The binder covers a surface made of exposed strands, neighbouring helices and a loop bearing phenylalanine and methionine, with arginines around the edges. This surface belongs to a TIGR03089 family protein from Actinomycetes.

Target sequence: MTDTVTGLVLARITDYARPLFTFYDEATGERTELSGATLGNWAAKIANYLRDEIGVAPGDAVRVDLPEHWQTAAVLLGAWWAGAHVLVGDSDGEPLVAFVTRDGVNAHDADEIVVVPLDPFAMGARDLPIGVNDFGDAVRTHGDQFRPSGAGPLAVDDRTTTSVASTPTTVSDGQRVVSTRSWSTADGIVENFAAPLLAGASLVWVRGADDPRLADLASTEKADVTLT

The starting design is a 91-residue minibinder that meets it with helix 3, helix 4 and the loop between them.

Starting sequence: GKILTREELIEKFKELFDILIENPEEGLDKTEEFLKELGLSEDDIKTIMDGMINFYLIRTDSHHINEERDEKQQNYLIDYFVEEIEEKQKQ

Backbone model:
């Protein structure tokens, strides 16, 4: 059985009660922090949704066209855990599910369209078009534990799980990393999201801070590294 | 069902959040009772209950509970819930 990216991330966690991913939105004042346990539970709900409700098997495609957010982190980890081939943005492929913002409901062809509201609490999106599902409603009823069937041939766009796990990083085990680096491309997801977590770091992602504010946040979060 | 003003709804949810923080089982039970008194559908009750649950779970993960931010997050949800209730009661 080939480990998934998610399996490898979770294997690095020594204390599941400690923060794994923290998200700041300076425009709204949001700070949402998820432990390894809580983010893992969300990832499990998503993986169970994909496998049990949609029928995703290792190698099936799942589109992720979402900005940086804790819900995006959960979707990526859940999709990888189910063995899905993550298609980033508008990458070529035939996804069974597309995870999109409300504005993106018509951007992609997929068997199922799931709107991720990117709010602090995964509250239901209202007034969705017929046939479009809300993220929270779709996944919340599914179990918060998951036993993977293994990775598919590709993890994200043209990258294998092994290639993702071998990506060089300056981040070290146990570090707390503050980052503003983009996840908008497959390389961005691999280098700026997956690689720090695979190295055993906790990640703080910040939207909308100027340089002085980012320095203040890094100090508050006791960051070892700030990546811009 | 029972119809409350916006201000009465806001004050009720503030009370329910205080209960939820101290005793999540009691907070959830009292919230569900309140929502049933309003005559909301099962789907609307589930949506609001999920929000209460998500608030509690995210809050318990946070190692930096800031009172000002905690209040802002409660107010975000309260505004969401009140808007949903007002919309449904007008229909």
């Amino acid at each position: 059985m080939t480990d998934t990216v998610t399996g490898l991330v979770l294997a690095r966690i020594t204390d599941y009660a400690r923060p794994l991913f923290t998200f700041y939105d300076e425009a709204t004042g949001e700070r949402t922090e998820l432990s390894g346990a809580t983010l893992g539970n969300w990832a499990a709900k998503i993986a169970n949704y994909l496998r049990d409700e949609i029928g995703v098997a290792p190698g099936d495609a799942v589109r992720v066209d979402l900005p940086e957010h804790w819900q995006t982190a959960a979707v990526l980890l859940g999709a990888w855990w189910a063995g899905a081939h993550v298609l980033v943005g508008d990458s070529d492929g035939e996804p069974l599910v597309a995870f999109v913002t409300r504005d993106g409901v018509n951007a992609h062809d997929a068997d199922e369209i799931v709107v991720v509201p990117l709010d602090p609490f995964a509250m239901g999106a209202r007034d969705l078009p017929i046939g479009v599902n809300d993220f929270g409603d779709a996944v919340r009823t599914h179990g918060d534990q998951f036993r993977p069937s293994g990775a598919g041939p590709l993890a994200v766009d043209d990258r294998t799980t092994t290639s993702v796990a071998s990506t060089p990083t300056t981040v070290s085990d146990g570090q707390r990393v503050v980052s503003t680096r983009s996840w908008s491309t497959a390389d961005g997801i691999v280098e700026n999201f997956a690689a720090p977590l695979l190295a055993g770091a906790s990640l703080v992602w910040v939207r909308g801070a100027d340089d002085p504010r980012l320095a203040d946040l890094a100090s508050t979060e006791k960051a070892d590294v700030t990546l811009t | 069902g029972k119809i409350l003003t916006r201000e009465e709804l806001i004050e009720k949810f503030k009370e329910l959040f205080d209960i939820l923080i101290e005793n999540p089982e009691e907070g959830l039970d009292k919230t569900e009772e309140f929502l049933k008194e309003l005559g909301l559908s099962e789907d609307d009750i589930k949506t609001i209950m999920d929000g209460m649950i998500n608030f509690y779970l995210i809050r318990t993960d946070s190692h930096h509970i800031n009172e000002e931010r905690d209040e802002k997050q409660q107010n975000y949800l309260i505004d969401y819930f009140v808007e949903e209730i007002e919309e449904k009661q007008k229909q």

All structures and binding effects described here are computed, not measured. Each step edits the parent, meaning the best binder so far.

Step 1 makes Y76V in helix 4, where the binder's Tyr76 lies against target Asp119, Pro120 and Phe121. Predicted binding is weaker, and the edit is dropped. Valine keeps no lasting contact, probably because it is too short to reach the target loop that the ring covers.

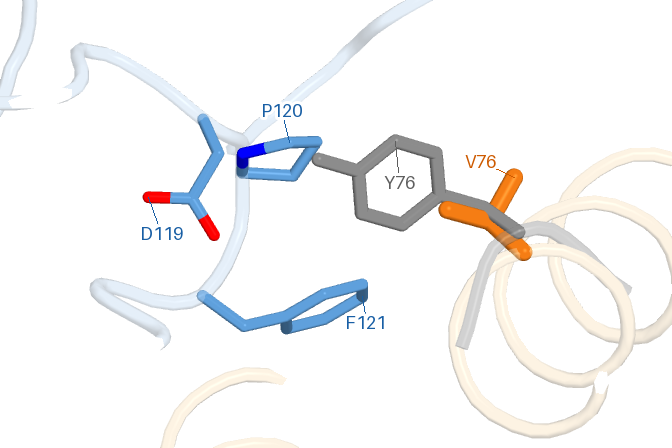
Y76V beside target Asp119, Pro120 and Phe121, with the old side chain gray, the new one orange and target residues blue. In every panel, a dashed line is a polar contact in that particular model; only those that persist from model to model count as bonds in the text.

Step 2 makes I58F in helix 3, replacing an isoleucine that touches target Thr32 and Phe121. The modelled interface improves, and this variant becomes the parent. Phenylalanine keeps those partners and adds target Leu34, Thr38 and Trp70, suggesting that its ring fills a largely nonpolar hollow that isoleucine leaves partly empty.

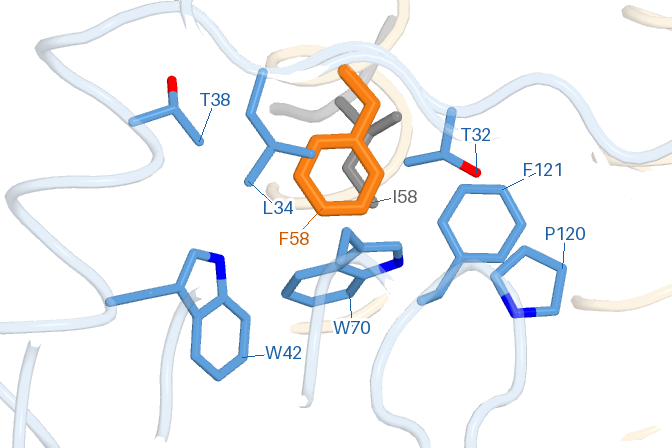
I58F among target Thr32, Leu34, Thr38, Trp70 and Phe121.

Step 3 combines D50P, R69K and Y80H. Binder Asp50 forms a salt bridge with target Arg140, while binder Arg69 and Tyr80 hydrogen-bond to the target backbone at Gly29 and Gly124, respectively. The variant is predicted to bind far worse and is discarded. It has no reliable placement on the target. Proline may disrupt helix 3, but the effects of the edits cannot be separated.

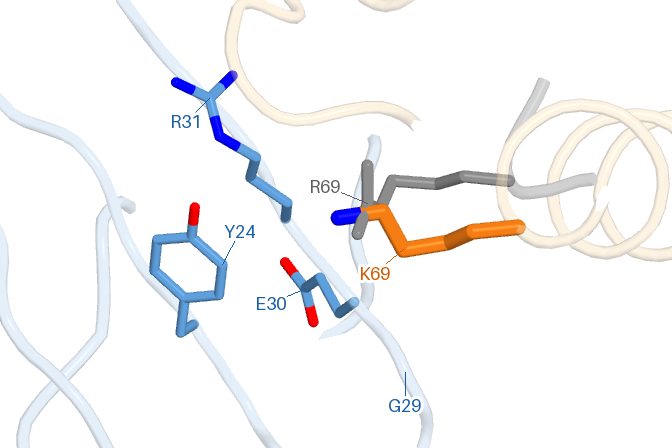
R69K, laid onto the parent's pose, near target Tyr24, Gly29 and Arg31.

Step 4 makes H64L in the binder's loop, where histidine rests against target Arg31. The modelled interaction gets stronger, so the edit is kept. Leucine touches the same arginine, while binder His63 loses contact with target Pro19. A more hydrophobic side chain may suit the arginine's aliphatic stem, though the contacts alone do not explain the gain.

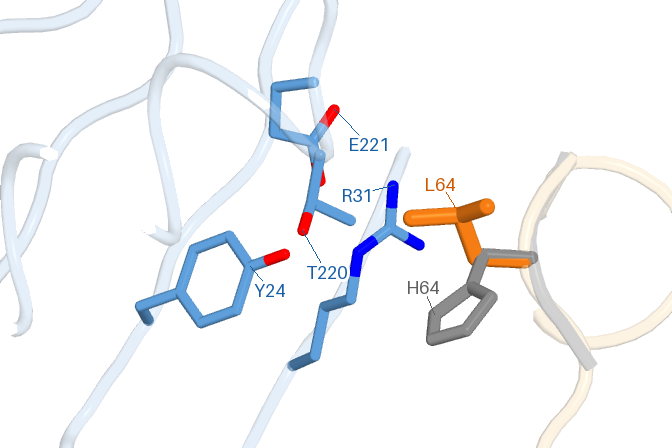
H64L near target Tyr24, Arg31, Thr220 and Glu221.

Step 5 makes K72I in helix 4, at a lysine that only grazes target Thr28. Predicted binding is about the same, and the parent stays. Isoleucine merely brushes target Thr28 and Gly29, so the position appears peripheral.

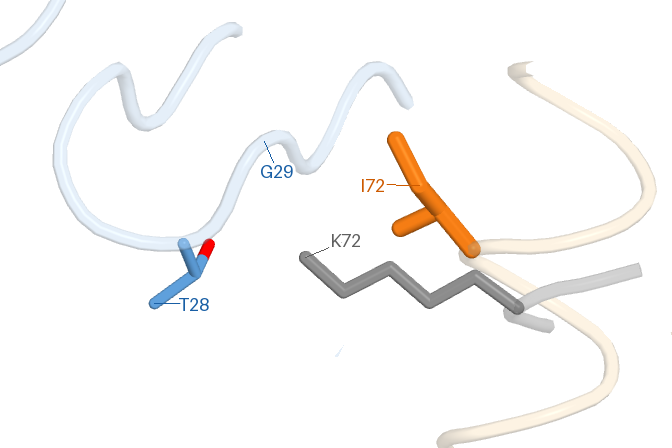
K72I beside target Thr28 and Gly29.

Step 6 combines Y76F, Y80F and F81M in helix 4. Binder Tyr76 hydrogen-bonds to target Asp119, binder Tyr80 bonds to the backbone of target Gly124, and binder Phe81 skims target Met123. The modelled interface deteriorates, and the set is dropped. Both new rings still lie on the target loop but lose the tyrosines' hydrogen bonds, and the new methionine finds no stable partner. The lost bonds are a plausible cost, though no single edit can be blamed.

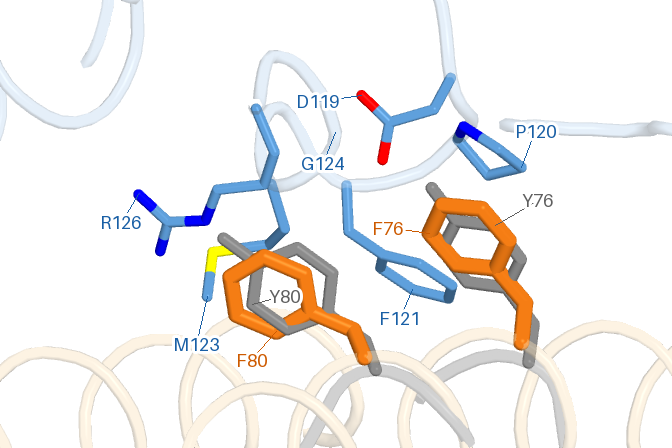
Y76F and Y80F with target Asp119, Phe121, Met123, Gly124 and Arg126.

Step 7 combines K2L, L57I and Y76F. Binder Lys2 and Leu57 have no persistent contacts, while Tyr76 bonds to target Asp119 and covers target Pro120 and Phe121. Together the edits are predicted to stabilize the complex, and all are carried forward. Binder Ile57 reaches target Thr38, binder Phe76 stays on target Asp119 and Phe121, and binder Leu2 remains unengaged. The new helix 3 contact may outweigh the lost hydrogen bond, but no edit is tested alone.

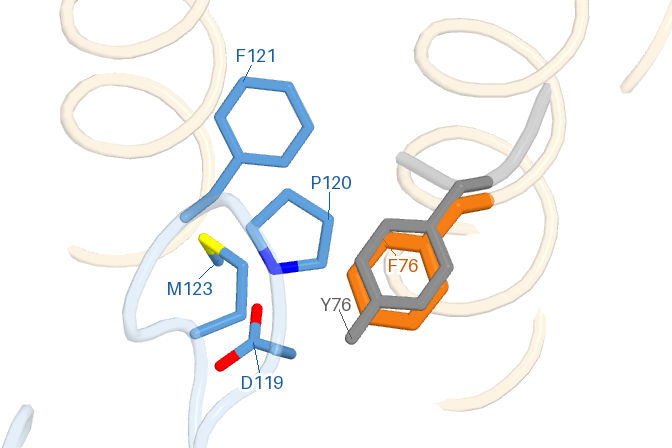
Y76F with target Asp119, Pro120, Phe121 and Met123.

Step 8 makes F55M, I57T and D61L in helix 3. Binder Phe55 touches target Phe121, binder Ile57 touches target Thr38, and binder Asp61 hydrogen-bonds to target Ser35 and Thr38. Predicted binding is much weaker, so the parent stands. No dependable bound arrangement emerges. Leucine cannot reproduce the aspartate's hydrogen bonds, which is one possible cause among several.

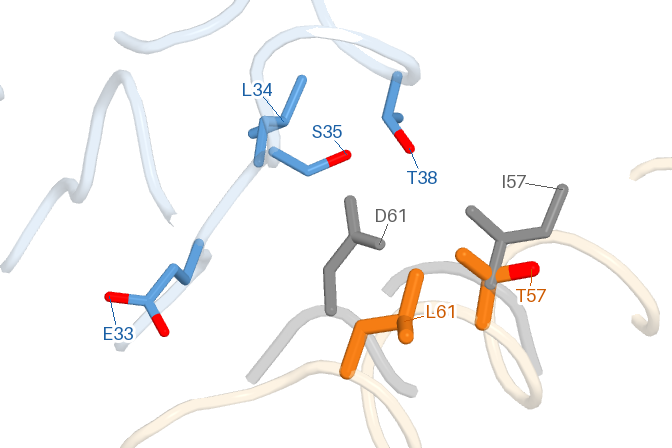
D61L and I57T, laid onto the parent's pose, near target Leu34, Ser35 and Thr38.

Step 9 makes E42D at a helix 3 glutamate with no regular target partner. The modelled interaction is essentially unchanged, and the edit is not adopted. Aspartate keeps the charge and likewise stays out of the interface.

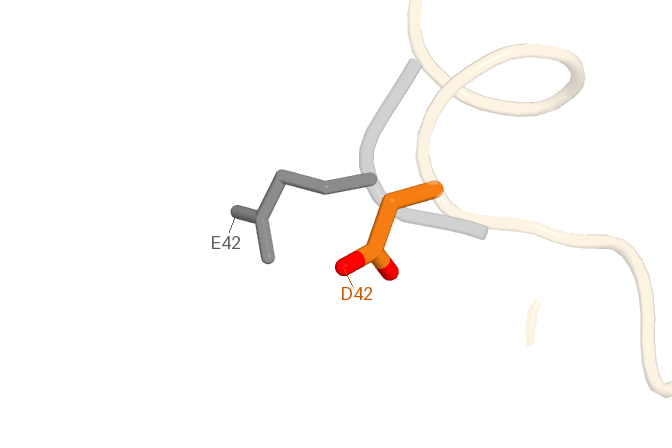
E42D, with no target residue close enough to draw.

Step 10 makes S62V in the binder's loop, where serine hydrogen-bonds to target Arg31. The edit is predicted to destabilize the complex and is dropped. Valine only grazes target Arg31 and Glu33. It lacks a hydroxyl, and its branched shape may fit this loop poorly.

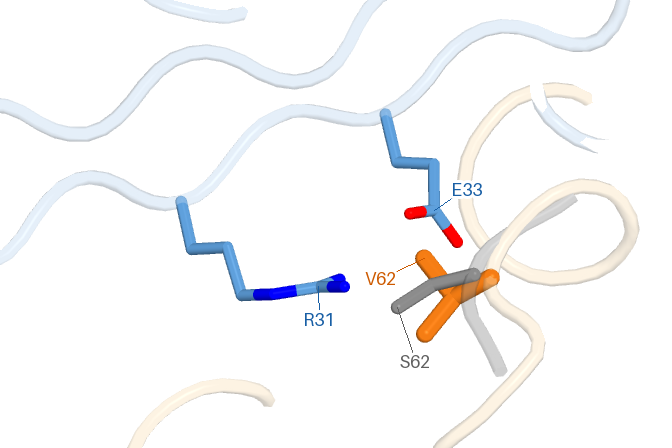
S62V beside target Arg31 and Glu33.

Step 11 makes L64W, replacing the leucine that leans on target Arg31. Predicted binding holds about level, and leucine stays. Tryptophan touches target Arg31 and Thr220 and hydrogen-bonds to target Glu221. Meanwhile binder Ser62 and Arg69 let go of target Arg31, with Arg69 gaining a salt bridge to target Glu26. The gains and losses seem to cancel.

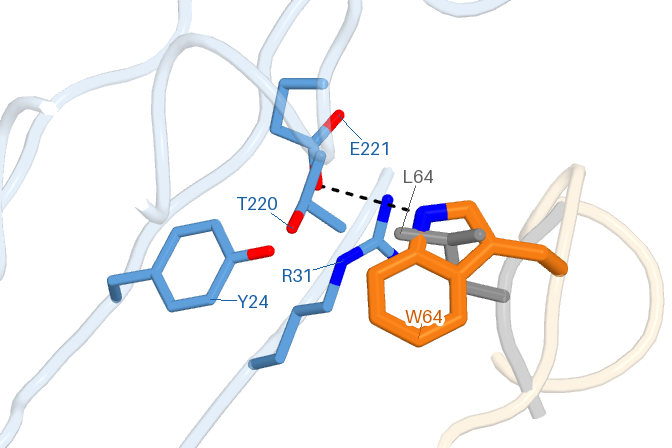
L64W among target Tyr24, Arg31, Thr220 and Glu221.

Step 12 makes F58E at the ring lodged among target Thr32, Leu34, Thr38, Trp70 and Phe121. The modelled interaction gets weaker, and phenylalanine is retained. Glutamate reaches only target Thr32, consistent with a hollow that prefers nonpolar bulk to a charge that is costly to bury.

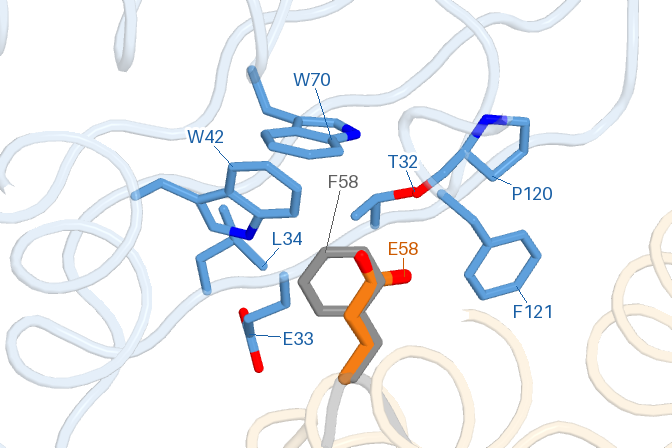
F58E with target Thr32, Leu34, Trp70 and Phe121.

Step 13 combines D61G, L64K and L77Q. Binder Asp61 bonds to target Ser35 and Thr38, binder Leu64 meets target Arg31, and binder Leu77 lies on target Phe121 and Met123. The variant is predicted to bind far worse and is set aside. Its position on the target is too uncertain to read contacts from. Removing the carboxylate, putting lysine beside an arginine and making a hydrophobic contact polar could each contribute.

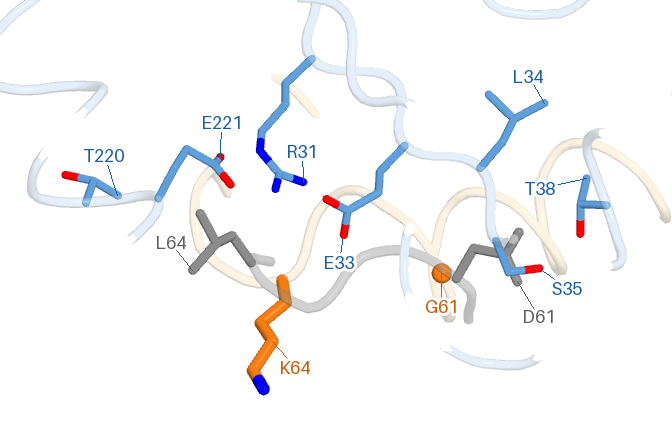
D61G and L64K, laid onto the parent's pose, near target Arg31, Ser35 and Thr38.

Step 14 makes E84Y in helix 4, where glutamate forms a salt bridge with target Arg126. The modelled interface is about as good as before, and the parent is unchanged. Tyrosine lies against the same arginine, apparently trading charge pairing for packing of similar worth.

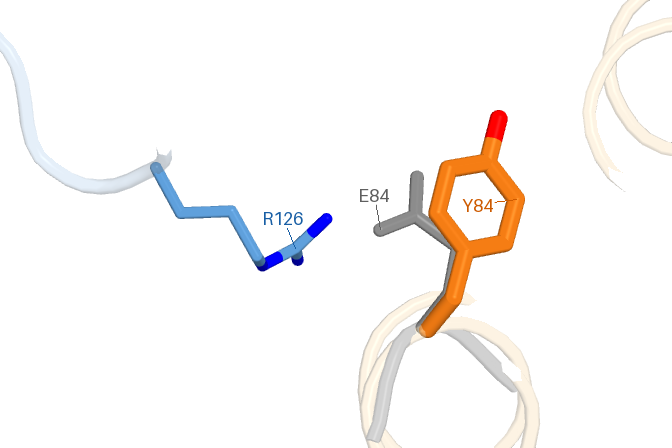
E84Y beside target Arg126.

Step 15 makes S62I at the loop serine that bonds to target Arg31. Predicted binding is far weaker, and the edit is rejected. Isoleucine hardly reaches target Arg31 and Glu33, and binder Ile57 and Leu64 lose their contacts with target Thr38 and Arg31, respectively. Alongside the valine result, this suggests that branched bulk disturbs the loop. The missing hydrogen bond may not be the whole cause, since step 11 loses it at no net cost.

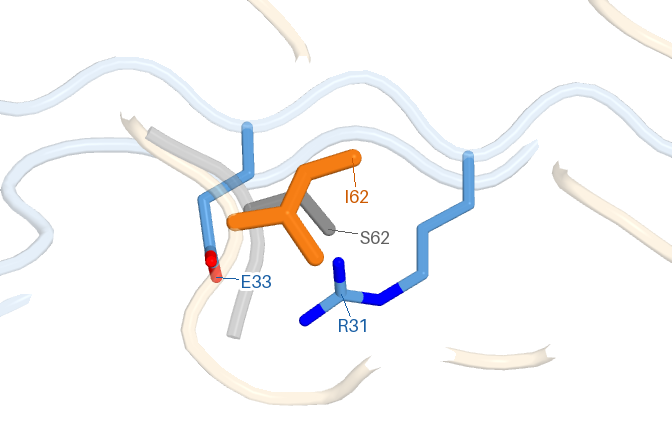
S62I beside target Arg31 and Glu33.

Step 16 makes I57Y at the helix 3 isoleucine touching target Thr38. The modelled interface deteriorates, so isoleucine stays. Tyrosine holds no lasting contact, perhaps because its long, rigid ring cannot settle where the compact side chain sits.

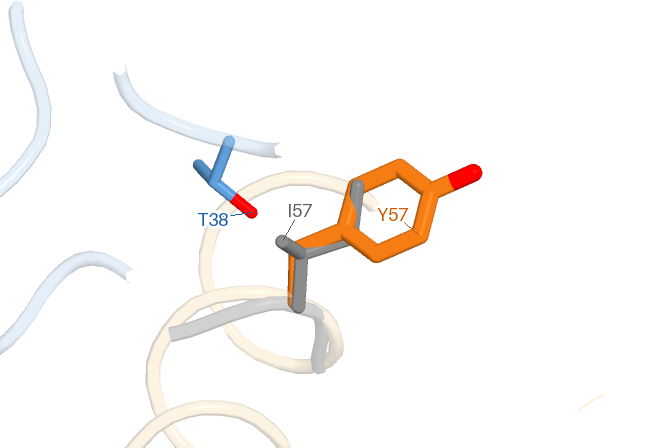
I57Y beside target Thr38.

Step 17 combines F55Q, I57M and L64Q, replacing residues that touch target Phe121, Thr38 and Arg31, respectively. The modelled interaction gets much weaker, and none of the edits is kept. The binder sits differently, with its Gln55 and Met57 disengaged and its Gln64 just brushing target Thr220. The combined loss of hydrophobic packing is a likely reason.

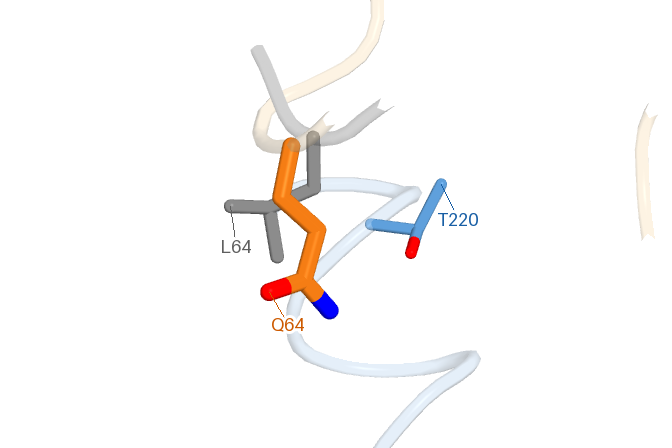
L64Q near target Thr220, with the parent laid onto the new pose.

Step 18 makes N54T in helix 3, where asparagine hydrogen-bonds to the backbone of target Phe121. Predicted binding is stronger, and the edit is kept. Threonine gives up that bond but rests against target Phe121 and hydrogen-bonds to target Arg140, which binder Asp50 also touches again. Its methyl and hydroxyl groups seem to suit a site between a ring and a charge.

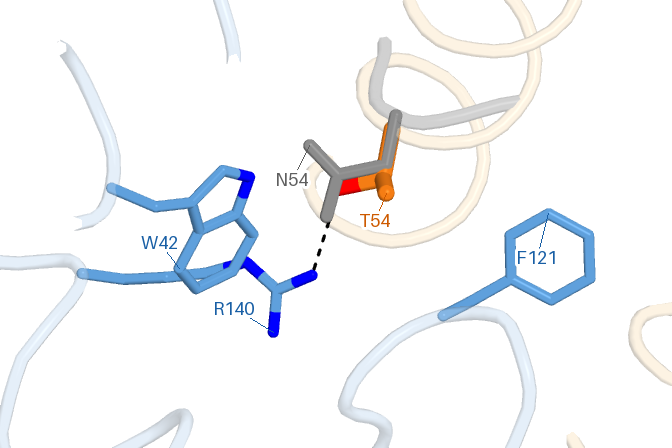
N54T among target Trp42, Phe121 and Arg140.

The best design overall carries K2L, N54T, L57I, I58F, H64L and Y76F, and is predicted to bind far better than the start.

Final sequence: GLILTREELIEKFKELFDILIENPEEGLDKTEEFLKELGLSEDDIKTIMDGMITFYIFRTDSHLINEERDEKQQNFLIDYFVEEIEEKQKQ

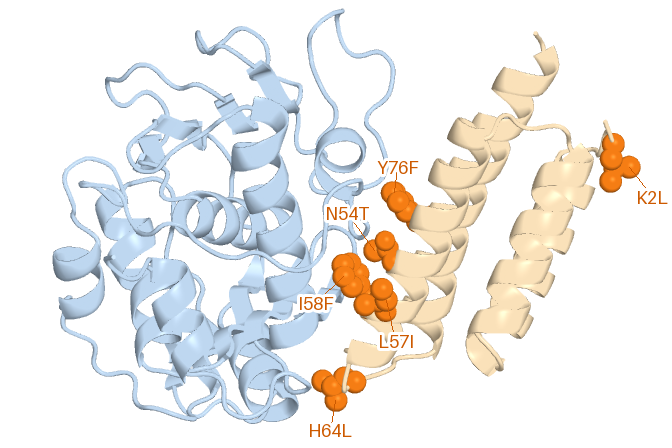
The whole final complex, with the target pale blue, the binder pale orange and side chains that differ from the start as orange spheres.

The predictions favor a binder that surrounds target Phe121 with nonpolar groups. The clearest support is for phenylalanine at binder position 58, reaching toward target Leu34 and Trp70, an aromatic ring at 76, and threonine at 54. Binder Phe55 and Leu77 complete this cluster, while binder Asp61 and Tyr80 supply hydrogen bonds on either side. These four look worth keeping, although they are only ever edited in combinations.

Along the target's strands and adjoining helix, the predictions favor compact isoleucine at binder position 57, small, polar serine at 62 and a hydrophobic residue at 64, where leucine and tryptophan perform alike. Binder positions 42, 72 and 84 tolerate the edits tried without benefit. The predictions argue against an acidic residue at 58, a short side chain at 76, tyrosine at 57, branched bulk at 62, and replacing several established contacts at once.